Client: The site on this archease domain-containing protein from Pseudomonadota poses a mixed chemical problem: a greasy strand edge with backbone groups to pair, an adjacent tryptophan, and charges of both signs around the rim.

The target sequence is: MNTPDAARRAQQQDRYFEHGADIGVIGRGPTVDAAFEAAAEATFAIQADLAQVHRIIIVPVQFEEGDLELALVRWLNSLLSAARCEGAILAKFWLRHEGTGWTGGASGEPWSNAHERGTEVKGATLTALSVRRVGSLWEARCVVDV

The starting minibinder is: HDDREEEELMEEAMRLFMDNMEMFAENFEDAEDDEADELTFIYRTDDGYRVVLRYNKGTGEFVMEMEPDGDARLRRQ

Predicted starting complex, target first:
Amino acid sequence: MNTPDAARRAQQQDRYFEHGADIGVIGRGPTVDAAFEAAAEATFAIQADLAQVHRIIIVPVQFEEGDLELALVRWLNSLLSAARCEGAILAKFWLRHEGTGWTGGASGEPWSNAHERGTEVKGATLTALSVRRVGSLWEARCVVDV
Amino acid sequence: HDDREEEELMEEAMRLFMDNMEMFAENFEDAEDDEADELTFIYRTDDGYRVVLRYNKGTGEFVMEMEPDGDARLRRQ
């Protein structure tokens, strides 16, 4: 039996935490920007094995938000919306902010039969939402609906 | 519908593309598909417009298209 699923990926404690039928995602990095990039990677890894995704389309993300926790949700939901609209899976993420302005993007490719699909992520929520410094790293958390 | 709004959206798409190319250059240098010399930058607005910029990494040339409900297309080298 070789079936990837959300429950197995949720057992990776450094990227995921359990939350009932849904999944908590965790991004960590030396900056807020890096933690948000890692959270996006964890989120999209629920949907597919990202190592096999070619990075040939690019979708930008841009928004204004002064609250770091709300910014995480807007970041993830902007990516999920863009991916859904393009019928694509995204695998590489980049983000920078200055003040309240956020600019970034992601790259990936349209879904194909070559991709091993996991669980669909419907959206990022406000549940268990936090963005804080933990030791020398920033940690970004929220629950995503599956 | 105002054609000037379309021009503004194309200018915004170009600005976002240039910002991404300048700020995040490392993410565009890696060609993982031997046939994919071209990157496709897709800017979509809440209003349903879709601006597609195709960038040839080998030549540095680009073509930009706008699809307001699927109509407008532009191409240049």

Consultant: Every structure and outcome here is a computer prediction, with nothing measured. In the starting model, the binder's first strand pairs with target I56 and I58, its first two helices gather around target W94, and two of its arginines reach target E86. All swaps are in the binder.

Client: What happens with F28L, F41N and R44G together?

Consultant: Binder F28 touches target I58 and W94, F41 covers target I58 and P60, and R44 meets target C85 and E86. The candidate scores far below the start, which remains the current lead. No reliable bound arrangement emerges. Losing two aromatic rings and a salt bridge probably removes too much, though the blame cannot be divided.

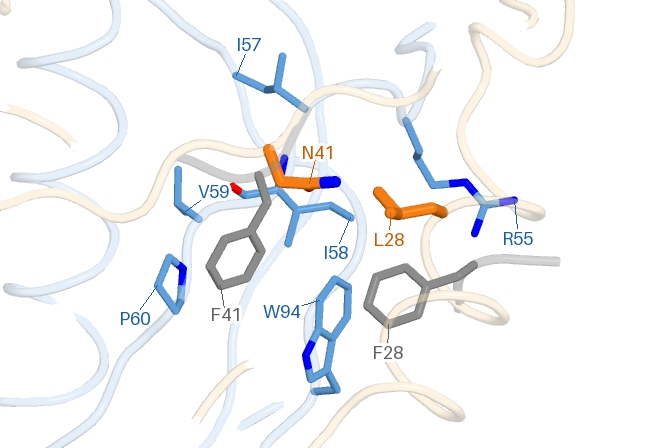
F41N and F28L are laid onto the earlier pose near target I58, P60 and W94, with old side chains gray, new ones orange and target residues blue. In every panel, a dashed line is a polar contact in that particular model; the text goes by what most predictions agree on, which may be fewer bonds.

Client: How about N20Q, N27E and D30E?

Consultant: Binder N20 hydrogen-bonds to target W94, N27 rests against that ring, and D30 only grazes target R55. The set is expected to enhance affinity and becomes the current lead. Q20 bonds to the backbone of target G104, E27 keeps the ring contact, and E30 forms salt bridges with target R55 and K92. Longer side chains plausibly reach better, but no single swap can take the credit.

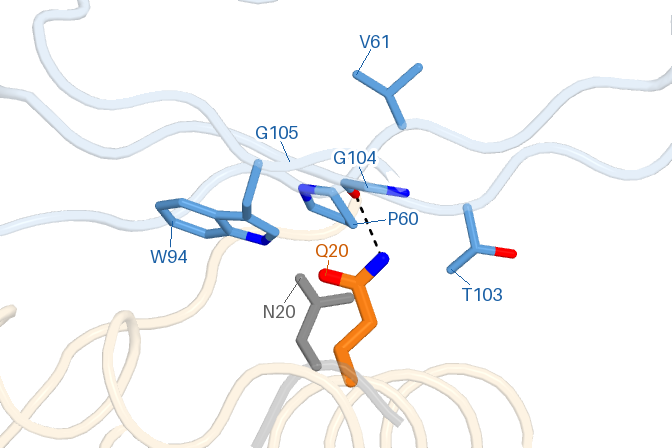
N20Q is shown with target P60, W94 and G104.

Client: What do E11A and M23P do?

Consultant: Binder E11 has no lasting target contact, while M23 lies against target R96 and T103. Predicted binding is much weaker. Neither new residue holds a contact, and binder L16 leaves target P60 and Q62. Proline may distort the first helix, although this pair does not isolate it.

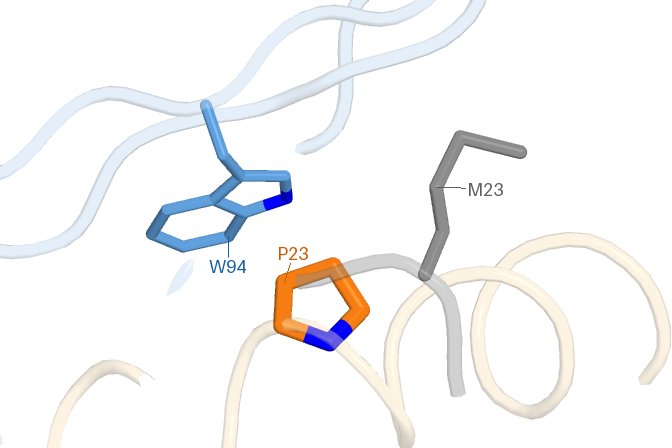
M23P appears near target W94, with the old binder laid onto the new pose.

Client: And E27D with R44Y?

Consultant: Binder E27 leans on target W94, and R44 touches target C85 while pairing with E86's charge. The combination is computed to be strongly unfavorable. D27 turns to target K92, and binder E30 loses its bridge to target R55. Y44 hydrogen-bonds to target E86 but is uncharged. Either disturbance could matter.

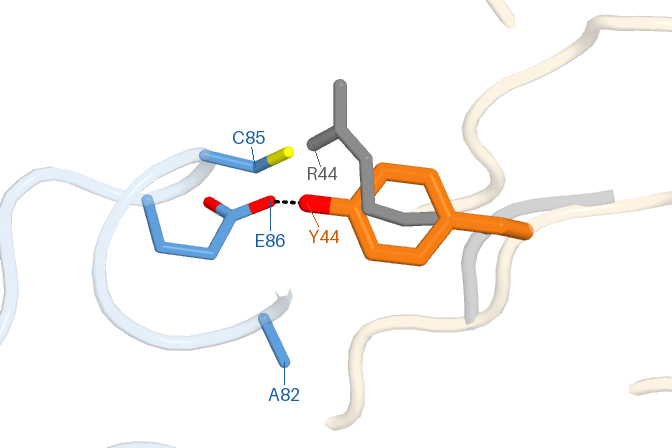
R44Y is shown beside target C85 and E86.

Client: What about E27Q alone?

Consultant: This neutralizes the glutamate lying on target W94, and it is expected to reduce affinity. Q27 still touches the ring, but binder E30 and E32 lose their bonds to target R55. The negative charge may help position the second helix near the target's basic residues.

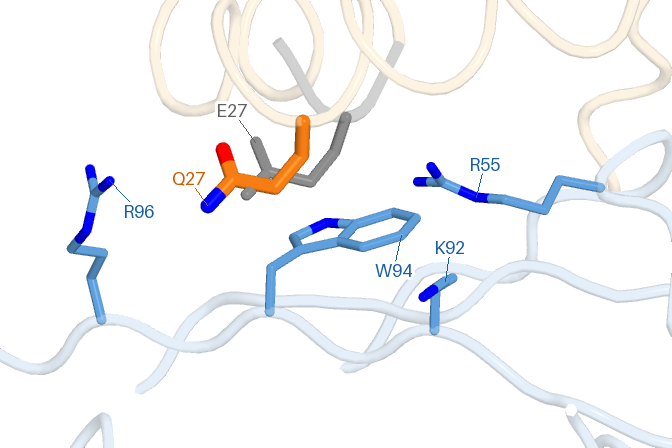
E27Q is shown among target R55, K92, W94 and R96.

Client: How does Q20E fare?

Consultant: Binder Q20 hydrogen-bonds to the backbone of target G104. Predicted binding is about unchanged, and the current lead keeps glutamine. E20 merely brushes the surrounding surface, which suggests that this hydrogen bond contributes little by itself.

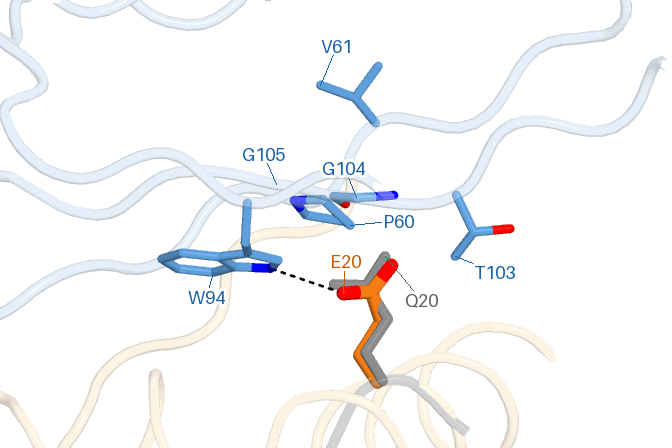
Q20E is shown with target W94, T103 and G104.

Client: Suppose M23P, F28V and E32K come together?

Consultant: Binder M23 contacts target R96 and T103, F28 contacts target I58, and E32 shares a backbone hydrogen bond with target R55. This candidate scores far below the current lead, and the model cannot place it with confidence. A helical proline, a smaller hydrophobic group and a reversed charge are all plausible causes.

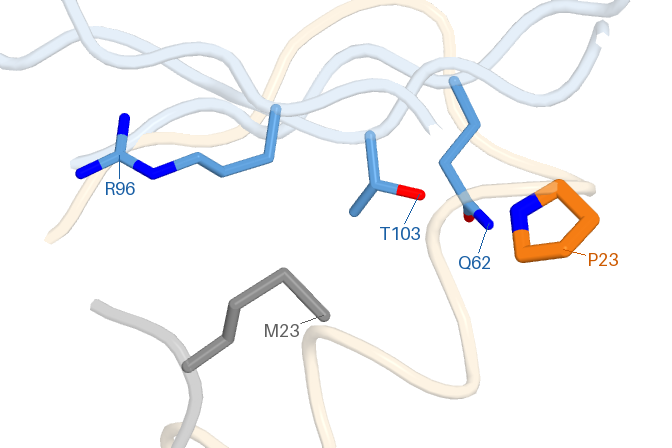
M23P is laid onto the earlier pose near target Q62, R96 and T103.

Client: What does F41D do?

Consultant: Binder F41, on the pairing strand, covers target I58 and P60. The swap is expected to reduce affinity sharply, and no dependable complex results. Aspartate probably fails because it removes a broad nonpolar surface and puts a charge where shedding water is costly.

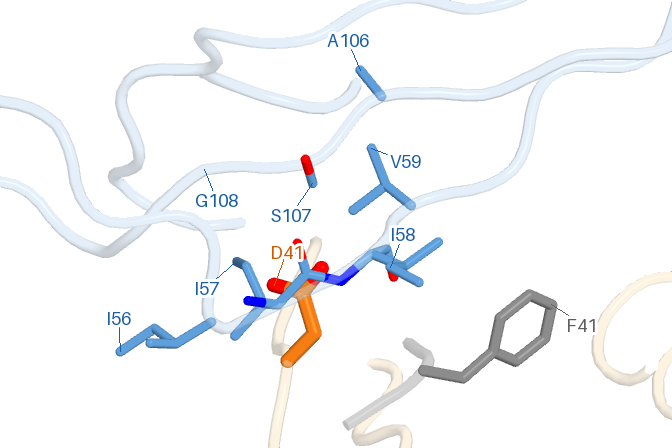
F41D is laid onto the earlier pose beside target I56, I57, I58 and V59.

Client: And F24L?

Consultant: From a loop, binder F24 nestles among target W94, R96, T103 and G104. Leucine is computed to be unfavorable. It retains only target W94, and the binder shifts position. Being hydrophobic seems insufficient here, since leucine lacks the span of the flat ring.

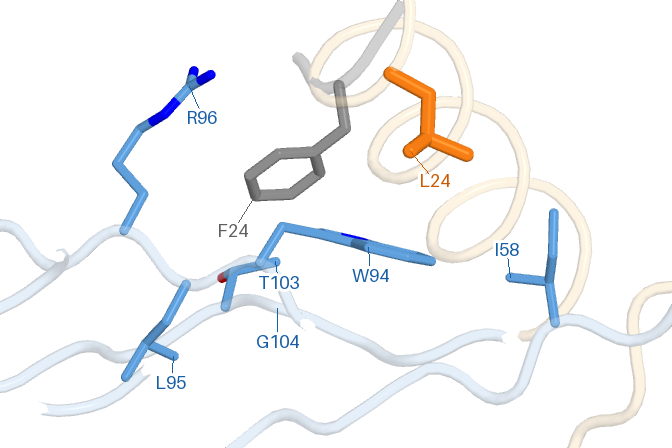
F24L is shown with target W94, R96, T103 and G104.

Client: How does R44W compare?

Consultant: Binder R44 touches target C85 and forms a salt bridge with target E86. With tryptophan, predicted binding is weaker. W44 contacts both residues and hydrogen-bonds to the glutamate, as tyrosine does. The likely lesson is that a neutral donor does not replace the positive charge.

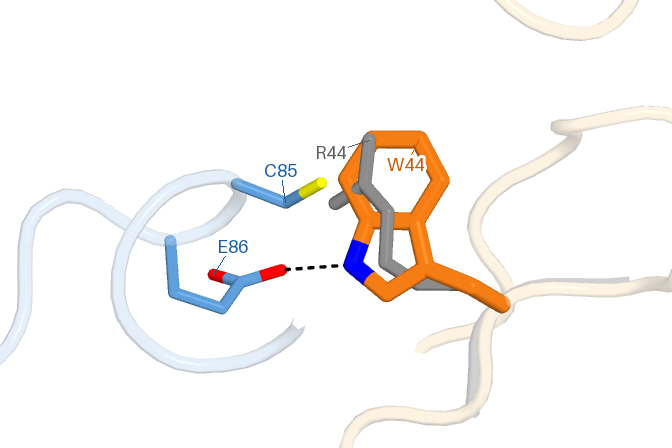
R44W is shown beside target C85 and E86.

Client: What comes of E27Y?

Consultant: Binder E27 sits against target W94. The tyrosine candidate scores below the current lead. Y27 reaches both target K92 and W94, but binder L16 loses target P60 and Q62. As with glutamine, keeping the ring contact apparently does not make up for losing the acid.

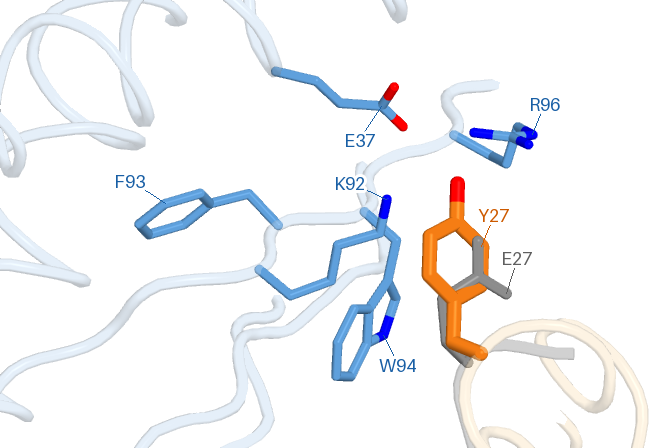
E27Y is shown near target K92, W94 and R96.

Client: What about E27M, E30D and T40M?

Consultant: Binder E27 touches target W94, E30 bridges target R55 and K92, and T40 lies against target I57 while pairing with the backbone of target I58. Together the swaps are computed to be highly unfavorable. M27 and M40 keep those contacts, and M40 adds a backbone bond to target I56, but D30 bridges only target K92. Shorter reach or lost charge may contribute, though the effects are entangled.

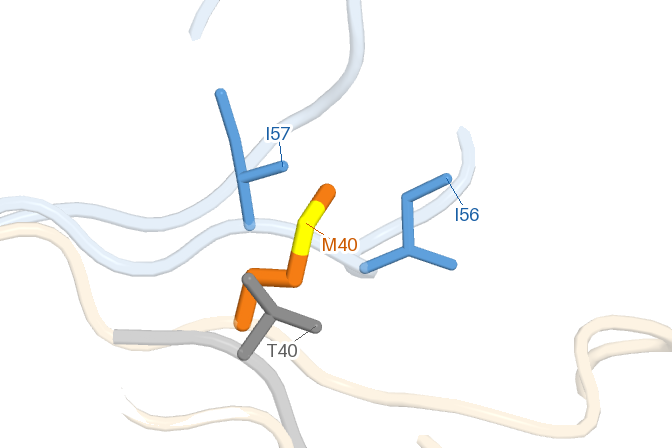
T40M is shown with target I56 and I57.

Client: And L16M with D71N?

Consultant: Binder L16, in the first helix, touches target P60 and Q62, while D71, in the third, has no stable target partner. The pair scores above the current lead, and both swaps carry forward. M16 keeps the same partners, N71 gains none, and binder E32 picks up target H54. These contacts do not reveal which swap helps, or why.

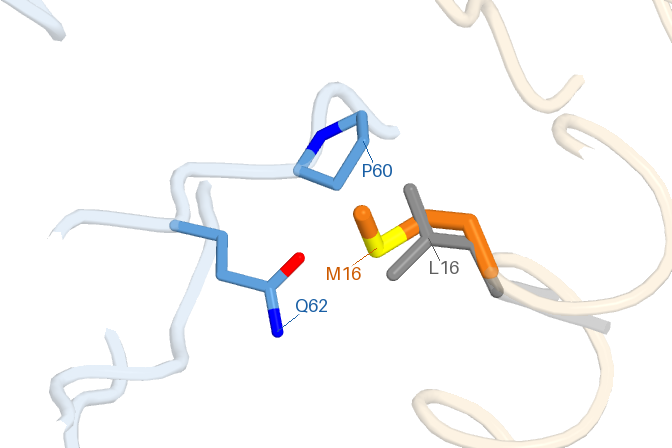
L16M is shown beside target P60 and Q62.

Client: How do F24W, T40S and I42T fare?

Consultant: Binder F24 contacts target W94, R96, T103 and G104. T40 and I42 both lie against target I57, and I42 also meets target E86. Predicted binding is far weaker. W24 still sits by target W94 and the strands stay paired, but neither S40 nor T42 covers target I57. That loss may be costly, as may the bulkier ring.

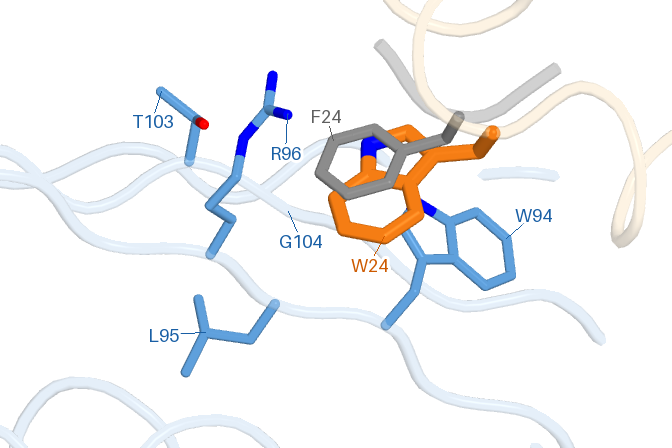
F24W is shown among target W94, L95, R96 and G104.

Client: What does M23P do alone?

Consultant: In the current lead, binder M23 touches target T103. Proline is expected to reduce affinity greatly. It holds no contact, binder Q20 loses its hydrogen bonds to target W94 and G104, and M16 loses target Q62. Proline lacks the backbone NH that a helix uses, so distortion probably spreads to its neighbors.

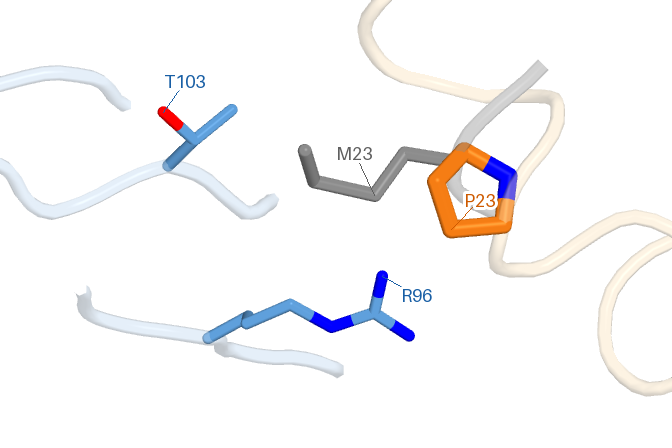
M23P is shown with target R96 and T103.

Client: And M23N with T40S?

Consultant: Binder M23 rests on target T103, and T40 on target I57. This candidate scores below the current lead. N23 makes a backbone-mediated hydrogen bond with target R96, and S40 pairs with the backbone of target I56 and I58, but both original packing contacts vanish. Polar bonds seem a poor trade for them, though neither swap is isolated.

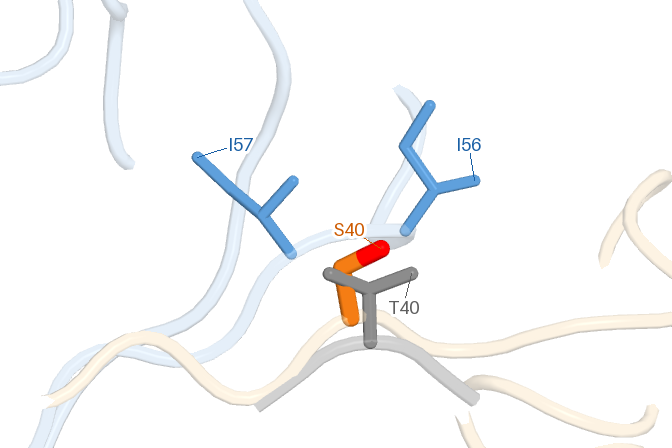
T40S is shown beside target I56 and I57.

Client: What happens with E30V?

Consultant: Binder E30 forms salt bridges with target R55 and K92. Valine is computed to be very unfavorable, leaving no trustworthy docked structure. It cannot pair with either charge, and its branching suits helices poorly, so both effects may be at work.

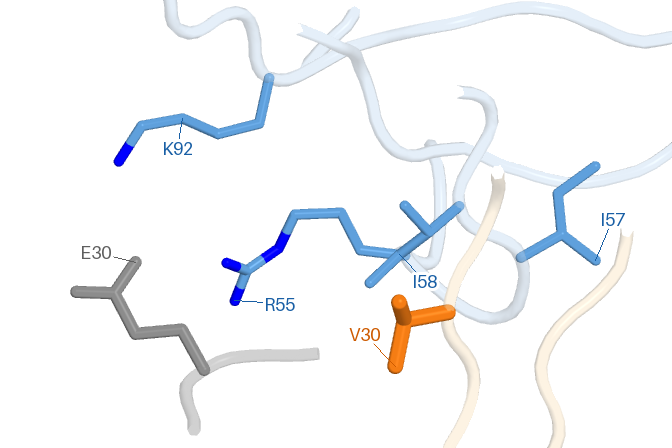
E30V is laid onto the earlier pose near target R55 and K92.

Client: What about Q20I, E30A and E32Y?

Consultant: Binder Q20 hydrogen-bonds to target W94 and G104, E30 pairs with target R55 and K92, and E32 bonds to target H54 and R55. Predicted binding is much weaker, and the binder's placement becomes uncertain. Losing the acid at position 30 fits the valine result, but three polar side chains change at once.

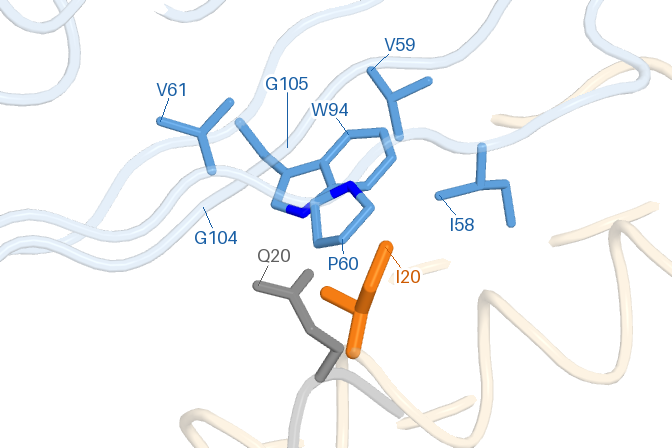
Q20I is laid onto the earlier pose near target P60, W94 and G104.

Client: How does T40V compare?

Consultant: Binder T40 touches target I57 and pairs with the backbone of target I58. Valine is expected to enhance affinity, and this candidate becomes the current lead. V40 keeps both contacts and adds a backbone bond to target I56. Binder D34 engages target H54, while E30 releases target K92 but keeps target R55.

Serine and methionine gain the same backbone bond in candidates that score lower, albeit alongside other swaps. A likelier explanation is that valine keeps threonine's strand-friendly branching while offering target I57 a wholly nonpolar neighbor.

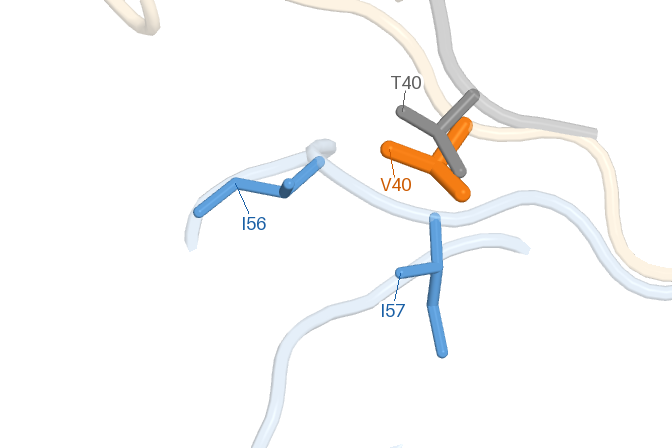
T40V is shown with target I56 and I57.

Client: Which design comes out best overall?

Consultant: That one does, carrying L16M, N20Q, N27E, D30E, T40V and D71N. It scores far above the start, and its interface is predicted with confidence.

Its sequence is: HDDREEEELMEEAMRMFMDQMEMFAEEFEEAEDDEADELVFIYRTDDGYRVVLRYNKGTGEFVMEMEPDGNARLRRQ

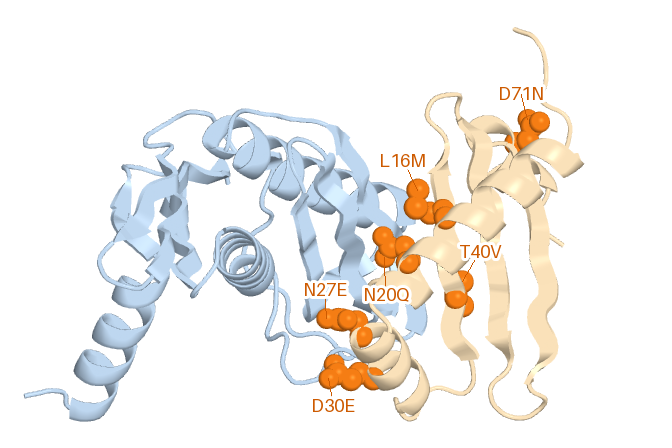
The whole final complex is shown with the target pale blue, the binder pale orange and side chains that differ from the start as orange spheres.

Client: So what does this target want from a binder?

Consultant: The predictions favor a binder strand that pairs with target I56 and I58 and covers the nearby nonpolar surface, with valine at 40, phenylalanine at 41 and probably isoleucine at 42. They also favor phenylalanine at binder position 24, beside target W94, and an unbroken first helix with methionine at 23. Binder M16 and F28 add hydrophobic contact, though their evidence comes only from combined swaps.

Around the rim, the predictions favor complementary charges: glutamate at binder 30 for target R55, glutamate at 27 near target W94 and its basic neighbors, and arginine at 44 for target E86. Binder position 20 accepts glutamine or glutamate. They disfavor proline at 23, leucine at 24, aspartate at 41, and neutral replacements at 27, 30 or 44, even when a large aromatic side chain still fits against the target.